Side-chain replacements in a minibinder against a Natronomonas NTF2 family protein

The target is a nuclear transport factor 2 (NTF2) family protein from Natronomonas, possibly a single domain of it. Its site consists of helical surface and neighboring loops, with a few strand residues. The binder is a helical protein of 91 residues.

Target sequence: MDLEDRVRALEDRGEIERLKYEYARRLDDDEFDSVVELFTEDATYALEGWGTHEGHAEIAAFIETTLADAFEYTAHVMHHPTIDVDGDTASAEWYLEIHYALADGTAGWRQGRYFDEYEKVDGEWLFSSMSHTILARQRSEYEVVEDERYGEIIEYGAPR

Starting binder: GYSKIEKVLLDELGDDFTPEQKEAALRRLRGIAEKLGIDPDDPEFAKFVARMGKVVVRYAKKDLGLEAALEVLEKAAERQIAFADEMAKAN

Folding the sequences together gives this model.
Amino acid sequence: MDLEDRVRALEDRGEIERLKYEYARRLDDDEFDSVVELFTEDATYALEGWGTHEGHAEIAAFIETTLADAFEYTAHVMHHPTIDVDGDTASAEWYLEIHYALADGTAGWRQGRYFDEYEKVDGEWLFSSMSHTILARQRSEYEVVEDERYGEIIEYGAPR
Amino acid sequence: GYSKIEKVLLDELGDDFTPEQKEAALRRLRGIAEKLGIDPDDPEFAKFVARMGKVVVRYAKKDLGLEAALEVLEKAAERQIAFADEMAKAN
């Protein structure tokens, strides 16, 4: 493998990582109406327990209505992916930890795995498929509190 | 007069659609509410319709047309109700 091929491989991995972090950031910052732009037009989006959504209209509908309405707070923590790039396609597995507060008053964390596929379209990496499974969780309640040190924060209650 | 969900959808559709298109959209929405057993004045479903109306307008204008975009609304509504039922069972 020559130097140009090696540099391209590193760039592709870096771009795919940034794509995944941008997905997490947009969800956590409530930028719901722009998340679908990270997906190919015919992408599949399948979160365990939330159904399967095919193509931009269904993905946008789910994210911008159901997810946006369900969560008062999320923090997606993504870790140590295994990323395999093959030309203009790629796949990855990610560890996921989500800290959350739901609109119904429950809160907690979920731990699981993402299984992603990616395509490079017009020089830009996009999700062609994203799914996850949940392997562990802890449920609680929460309050929004004014903390002397940190200002307004989420305070999780006792586990249920 | 119009129900809460009908008022919300009309507000989202605005002036970009013909009266015939708006009437068809309202018929589809009423049919969805009847099919799913939803009170057309339910404030939670009205909130869903407000959010979903934005998606309907975006994709109706982009490339689907209004009818196909309303099919997406129907599928999303069915999933919204299925999700609420699963949460009720979890309790």

The binder's third helix lies against the target's helical stretch from His56 to Asp69. Its fourth helix touches the same stretch and reaches the target loop carrying Trp50, Thr52 and His53. Each candidate is made from the current lead, the best design so far, and compared with it. All structures and binding effects here are computed, and only experiments could confirm them.

1. F48L+R51L gives a much lower predicted affinity than the starting design. In the binder's third helix, Phe48 rests on target Thr65, while Arg51 lies across Thr65 and Ala68 and forms a salt bridge with Asp69. With leucines there, the binder cannot be placed reliably. Losing the charge pair is a plausible cause, though the replacements are not separated.

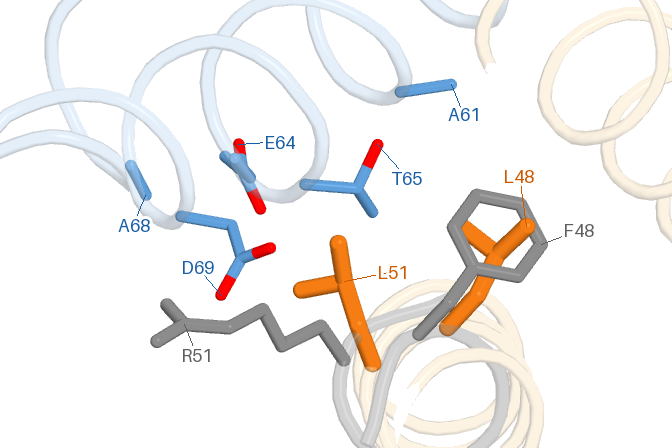
F48L+R51L laid onto the earlier design's pose near target Thr65, Ala68 and Asp69, with old side chains gray, new ones orange and target residues blue. Throughout, dashed lines are the polar contacts of just the one model drawn; the text follows the consensus of the predictions, so the two can differ.

2. K47H+Y59M falls far behind in the prediction and yields no dependable pose. Both positions are in the third helix, where Lys47 only grazes target Asp69 but Tyr59 covers His56, Ala57 and Ala60. Flexible methionine may be a poor substitute for a flat ring on that patch. The starting design remains the current lead.

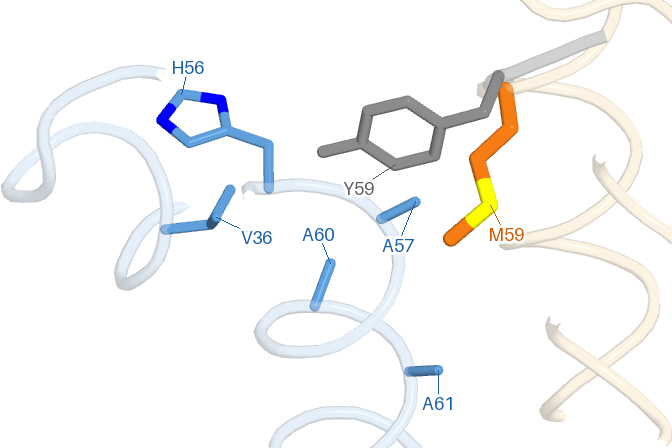
Y59M beside target His56, Ala57 and Ala60.

3. With V8I+F48H, predicted affinity is higher, and both replacements are carried forward. Position 8, in the first helix, has no lasting target contact before or after. His48 keeps the phenylalanine's contact with target Thr65 and also touches Asp69, whose carboxylate may prefer a polar ring. Nearby, binder Ala76 gains contact with target Ala61 as Met52 loses it. Histidine is the likelier contributor, but neither replacement is tested alone.

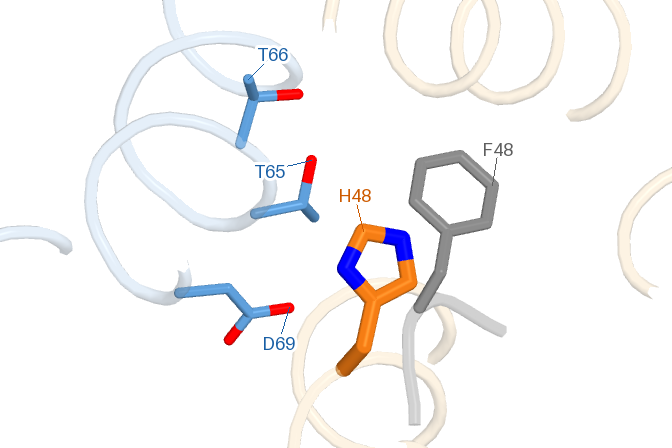
F48H beside target Thr65, Thr66 and Asp69.

4. M52Y+Y59V comes out behind the current lead in the prediction. In the third helix, Tyr52 leans on target Ala61 where methionine met Thr65, and Val59 retains His56 and Ala57 but misses Ala60. The pose shifts, giving binder Arg79 a salt bridge to target Glu58 while breaking the one between binder Lys62 and target Glu41. The new arrangement apparently fails to repay what it gives up.

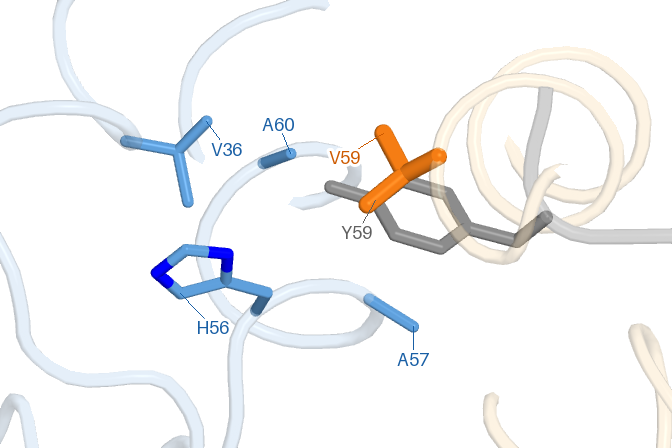
Y59V near target His56, Ala57 and Ala60.

5. Y59V alone lowers predicted affinity sharply, and no trustworthy pose emerges. Short, branched valine probably cannot cover target His56, Ala57 and Ala60 as tyrosine does. The drop exceeds that of candidate 4, which also carries M52Y, so the effect of a replacement can depend on its companions.

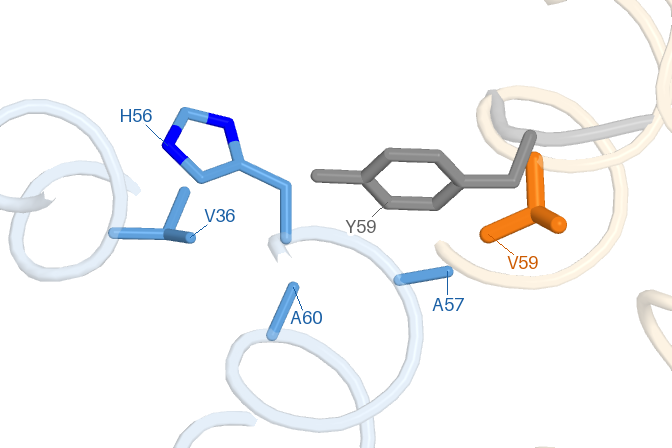
Y59V with target Val36, His56, Ala57 and Ala60.

6. For Y59W+F83Y, predicted affinity is far lower, and the binder's placement is uncertain. Tryptophan enlarges the ring facing target His56, Ala57 and Ala60. In the fourth helix, tyrosine adds a hydroxyl to Phe83, which sits against target Trp50 and Leu102. Either could disturb a close fit, so aromatic character alone seems insufficient.

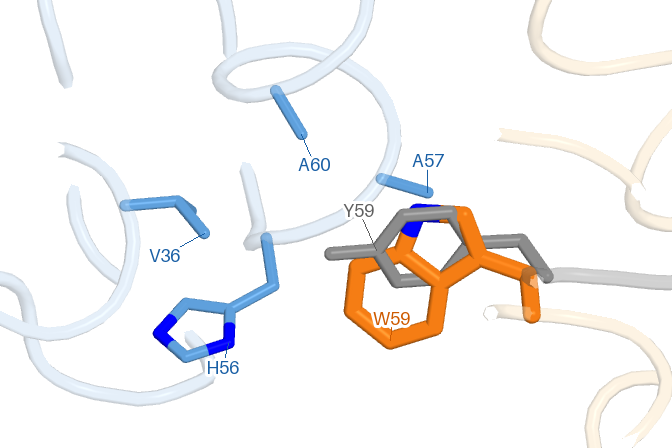
Y59W beside target His56, Ala57 and Ala60.

7. A90S comes out ahead in the prediction and becomes the current lead. At the end of the fourth helix, Ala90 only brushes target Arg139 and Arg160, and serine has no persistent contact. Elsewhere, binder Gln80 regains a hydrogen bond to target Thr66 and Phe83 reaches Gly49, while Ala76 and Arg79 lose packing on target Ala61 and His53. These exchanges do not clearly explain the gain.

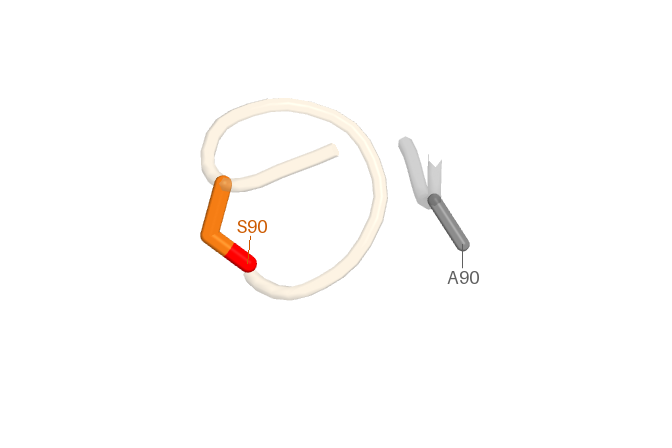
A90S, with the old binder laid onto the new pose and no target residue near enough to draw.

8. R58I+K62R leaves predicted affinity much lower, without a credible pose. In the third helix, Arg58 forms a salt bridge with target Glu64 and Lys62 forms one with Glu41. Isoleucine cannot pair with a carboxylate, while arginine at 62 keeps the charge but changes its reach and shape. Losing the Glu64 pairing is the more obvious suspect, though either replacement may matter.

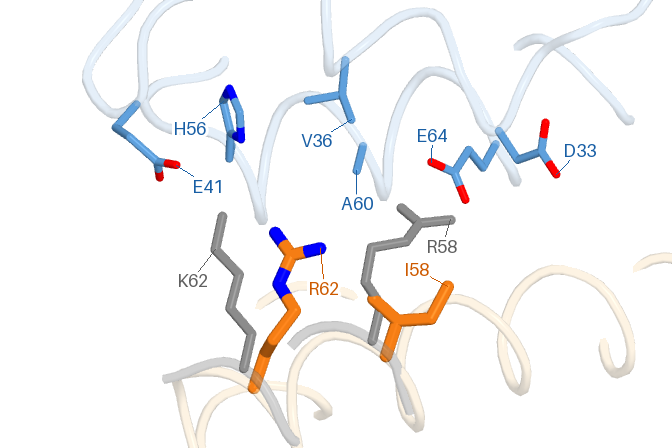
R58I+K62R near target Asp33, Glu41 and Glu64.

9. M52Y on its own finishes far behind in the prediction. Tyrosine keeps the methionine's contact with target Thr65 and adds a hydrogen bond to Asp69, while binder Phe83 loses target Gly49. The contacts do not account for so large a drop, and they show that an added hydrogen bond need not improve a design.

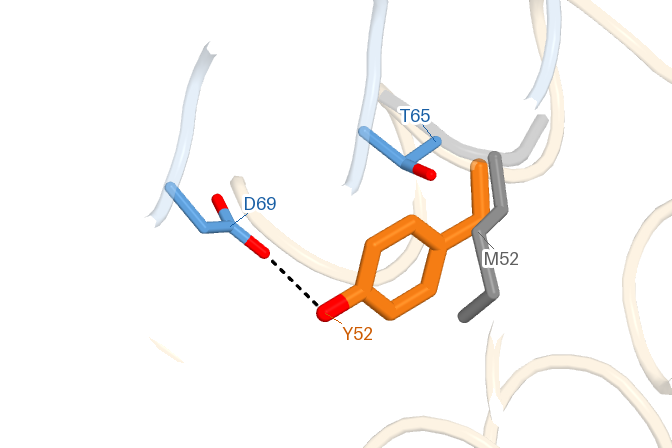
M52Y beside target Thr65 and Asp69.

10. Predicted affinity is much lower with V55T+Y59V, which has no well-defined pose. Binder Val55, in the third helix, nestles against target Ala60, Ala61 and Glu64. Threonine has a similar shape but brings a hydroxyl to the alanine methyl groups. Since removing the Tyr59 ring is already costly alone, the threonine's share is unknown.

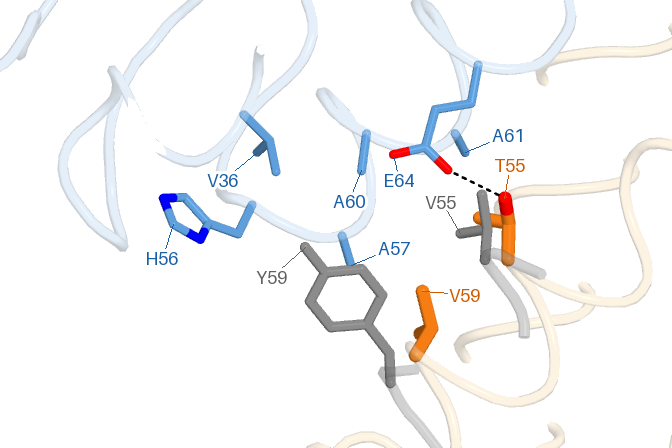
V55T+Y59V facing target His56, Ala57, Ala60, Ala61 and Glu64.

11. Y59V, now on the lead containing Ser90, again lands far behind in the prediction. This time a pose is available: valine touches target Ala57 but loses His56 and Ala60. The binder's fourth helix picks up other contacts, while its Lys54 loses a salt bridge to target Asp33. This supports the inference that position 59 needs the tyrosine's breadth.

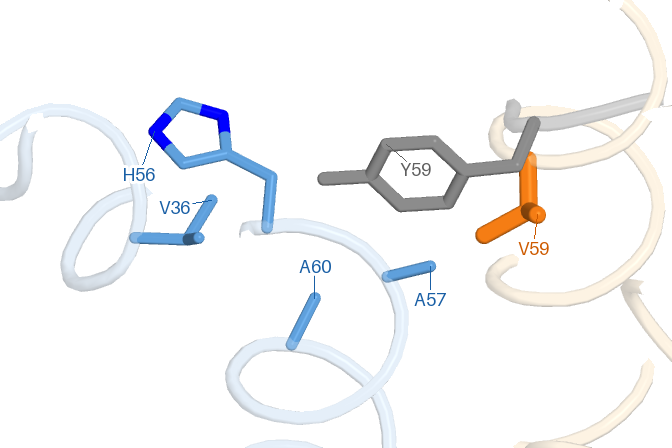
Y59V next to target His56, Ala57 and Ala60.

12. E44K+R58P has lower predicted affinity than the current lead. In the third helix, Lys44 removes a negative charge near target Asp69 but finds no stable partner. Pro58 gives up the salt bridge to target Glu64, and proline tends to distort helices. The pose shifts, and binder Lys54 parts from target Asp33. Any relief of repulsion seems to be outweighed.

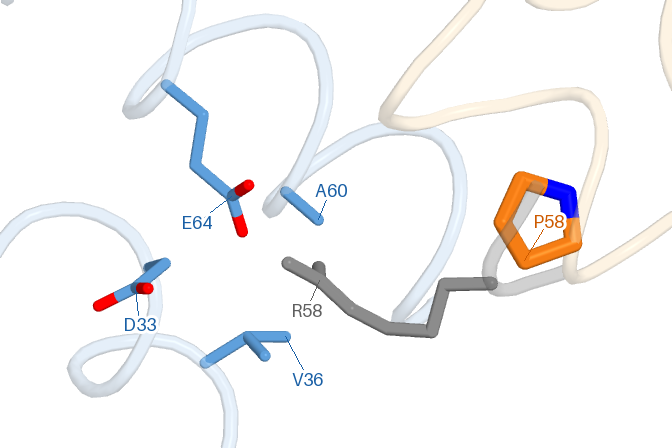
R58P near target Asp33, Ala60 and Glu64.

13. R51E drops far behind in the prediction. The binder arginine's packing on target Thr65 and Ala68 disappears, and its salt bridge with Asp69 gives way to neighboring negative charges. Together with candidate 1, this suggests that position 51 needs a long, positive side chain.

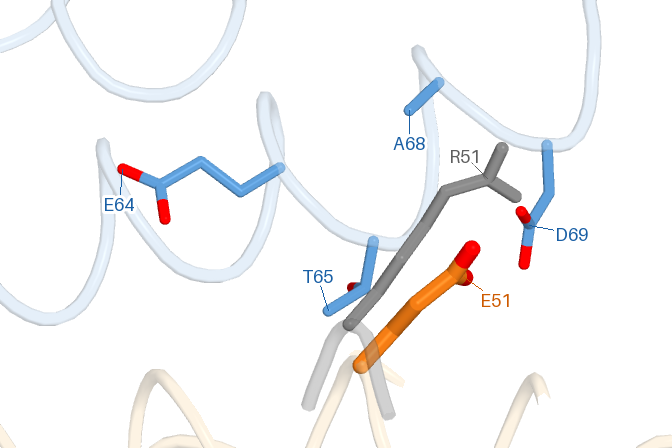
R51E beside target Thr65, Ala68 and Asp69.

14. With M52L+F83Y, predicted affinity is far lower. Leu52 touches target Thr65 just as methionine does, and Tyr83 stays on Trp50 while trading Gly49 for Ala70. Binder Lys54 and Leu73 lose their contacts with target Asp33 and Ala61. These modest changes do not reveal which replacement is responsible, although both candidates containing F83Y fare badly.

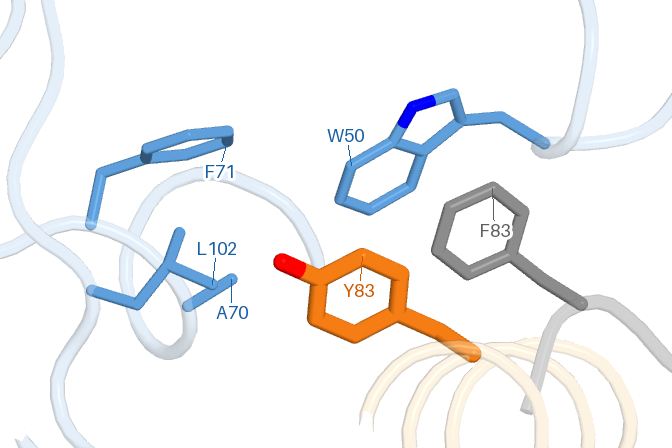
F83Y near target Trp50, Ala70 and Leu102, with the old binder laid onto the new pose.

15. K62L puts the design far behind in the prediction, with no convincing placement on the target. Leucine cannot keep the lysine's salt bridge to target Glu41. This single replacement suggests that the charge pair helps hold that end of the third helix in position.

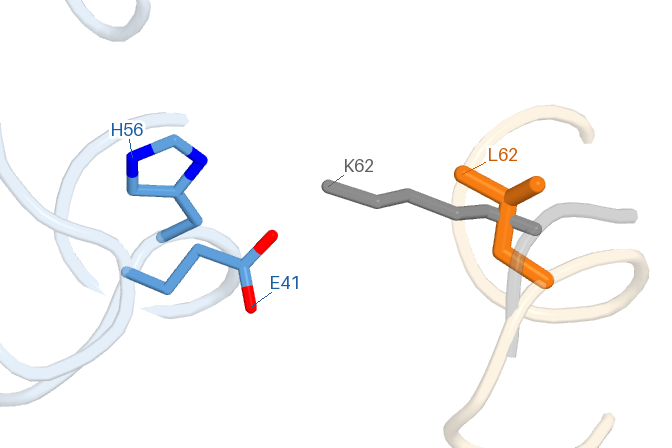
K62L beside target Glu41 and His56.

16. K75Y leaves predicted affinity about the same and is not carried forward. In the fourth helix, Lys75 makes only glancing contact with target Glu58, whereas tyrosine forms a hydrogen bond to the backbone of target Thr52. Binder Phe83 gains target Thr66 and Leu67, but the Lys54 salt bridge to target Asp33 and the Gln80 hydrogen bond to Thr66 are lost. Gains and losses appear to cancel.

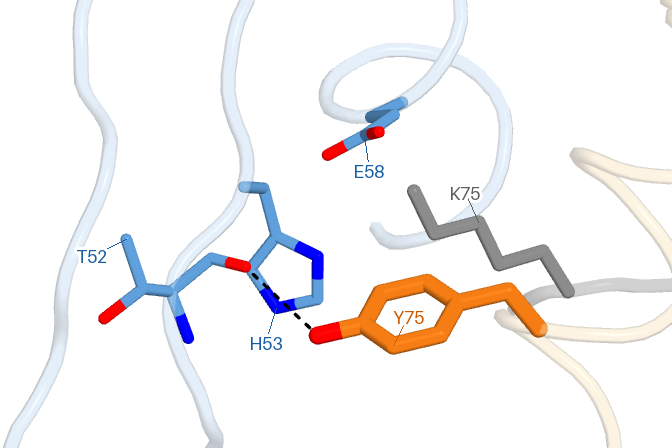
K75Y near target Thr52, His53 and Glu58.

17. M52R raises predicted affinity and becomes the current lead. Arginine preserves the methionine's packing on target Thr65 and adds a salt bridge to Asp69, which also gains a hydrogen bond from binder Gln80. Tyrosine reaches the same aspartate in candidate 9 yet fares badly, so the benefit probably comes from a positive charge on a flexible chain.

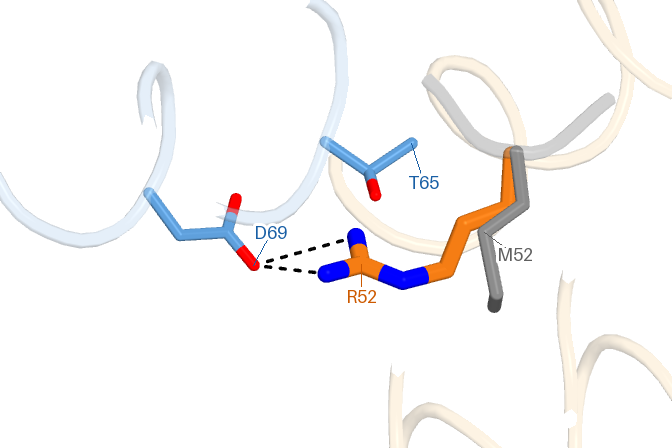
M52R beside target Thr65 and Asp69.

18. R52Y+V55T ends up far behind in the prediction, and its pose cannot be trusted. Tyrosine removes the Arg52 salt bridge to target Asp69, while threonine makes the Val55 contact with Ala61 and Glu64 more polar. The result agrees with the earlier poor showing of Tyr52 and again leaves the threonine's own effect unresolved.

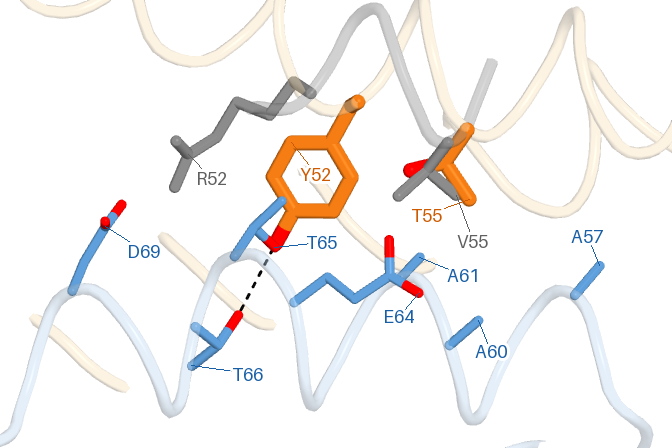
R52Y+V55T facing target Ala61, Glu64, Thr65 and Asp69.

The best design is candidate 17, which carries V8I+F48H+M52R+A90S. Its predicted affinity is much higher than that of the starting design, and its interface is modelled with confidence.

Final binder: GYSKIEKILLDELGDDFTPEQKEAALRRLRGIAEKLGIDPDDPEFAKHVARRGKVVVRYAKKDLGLEAALEVLEKAAERQIAFADEMAKSN

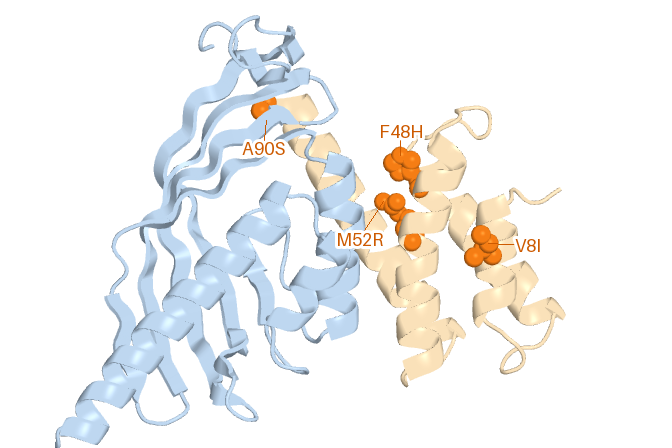
The whole final complex, with the target pale blue, the binder pale orange and side chains that differ from the start as orange spheres.

The predictions favor a binder that meets this target's acidic residues with positive or hydrogen-bonding side chains. Target Asp69 is the focus, forming salt bridges with binder Arg51 and Arg52 and hydrogen bonds with His48 and Gln80. Further along the third helix, Arg58 pairs with target Glu64 and Lys62 with Glu41. The evidence is most direct for positions 51, 52 and 62, each changed alone.

Between these charges, the predictions favor close packing: tyrosine at binder position 59 over target His56, Ala57 and Ala60 and, less certainly, valine at 55 against Ala61 and Glu64. In the binder's fourth helix, nonpolar Val72, Leu73 and Ala76 cover target Ala57 and Ala61, Arg79 hydrogen-bonds to Thr52 and His53, and Phe83 rests on Trp50. Ser90 is favored for no clear reason, and position 75 tolerates lysine or tyrosine.

The predictions disfavor a negative charge at binder position 51, tyrosine at 52, valine at 59 and leucine at 62. Methionine or tryptophan at 59, threonine at 55, isoleucine or proline at 58 and tyrosine at 83 also warrant caution, though each appears only alongside another replacement.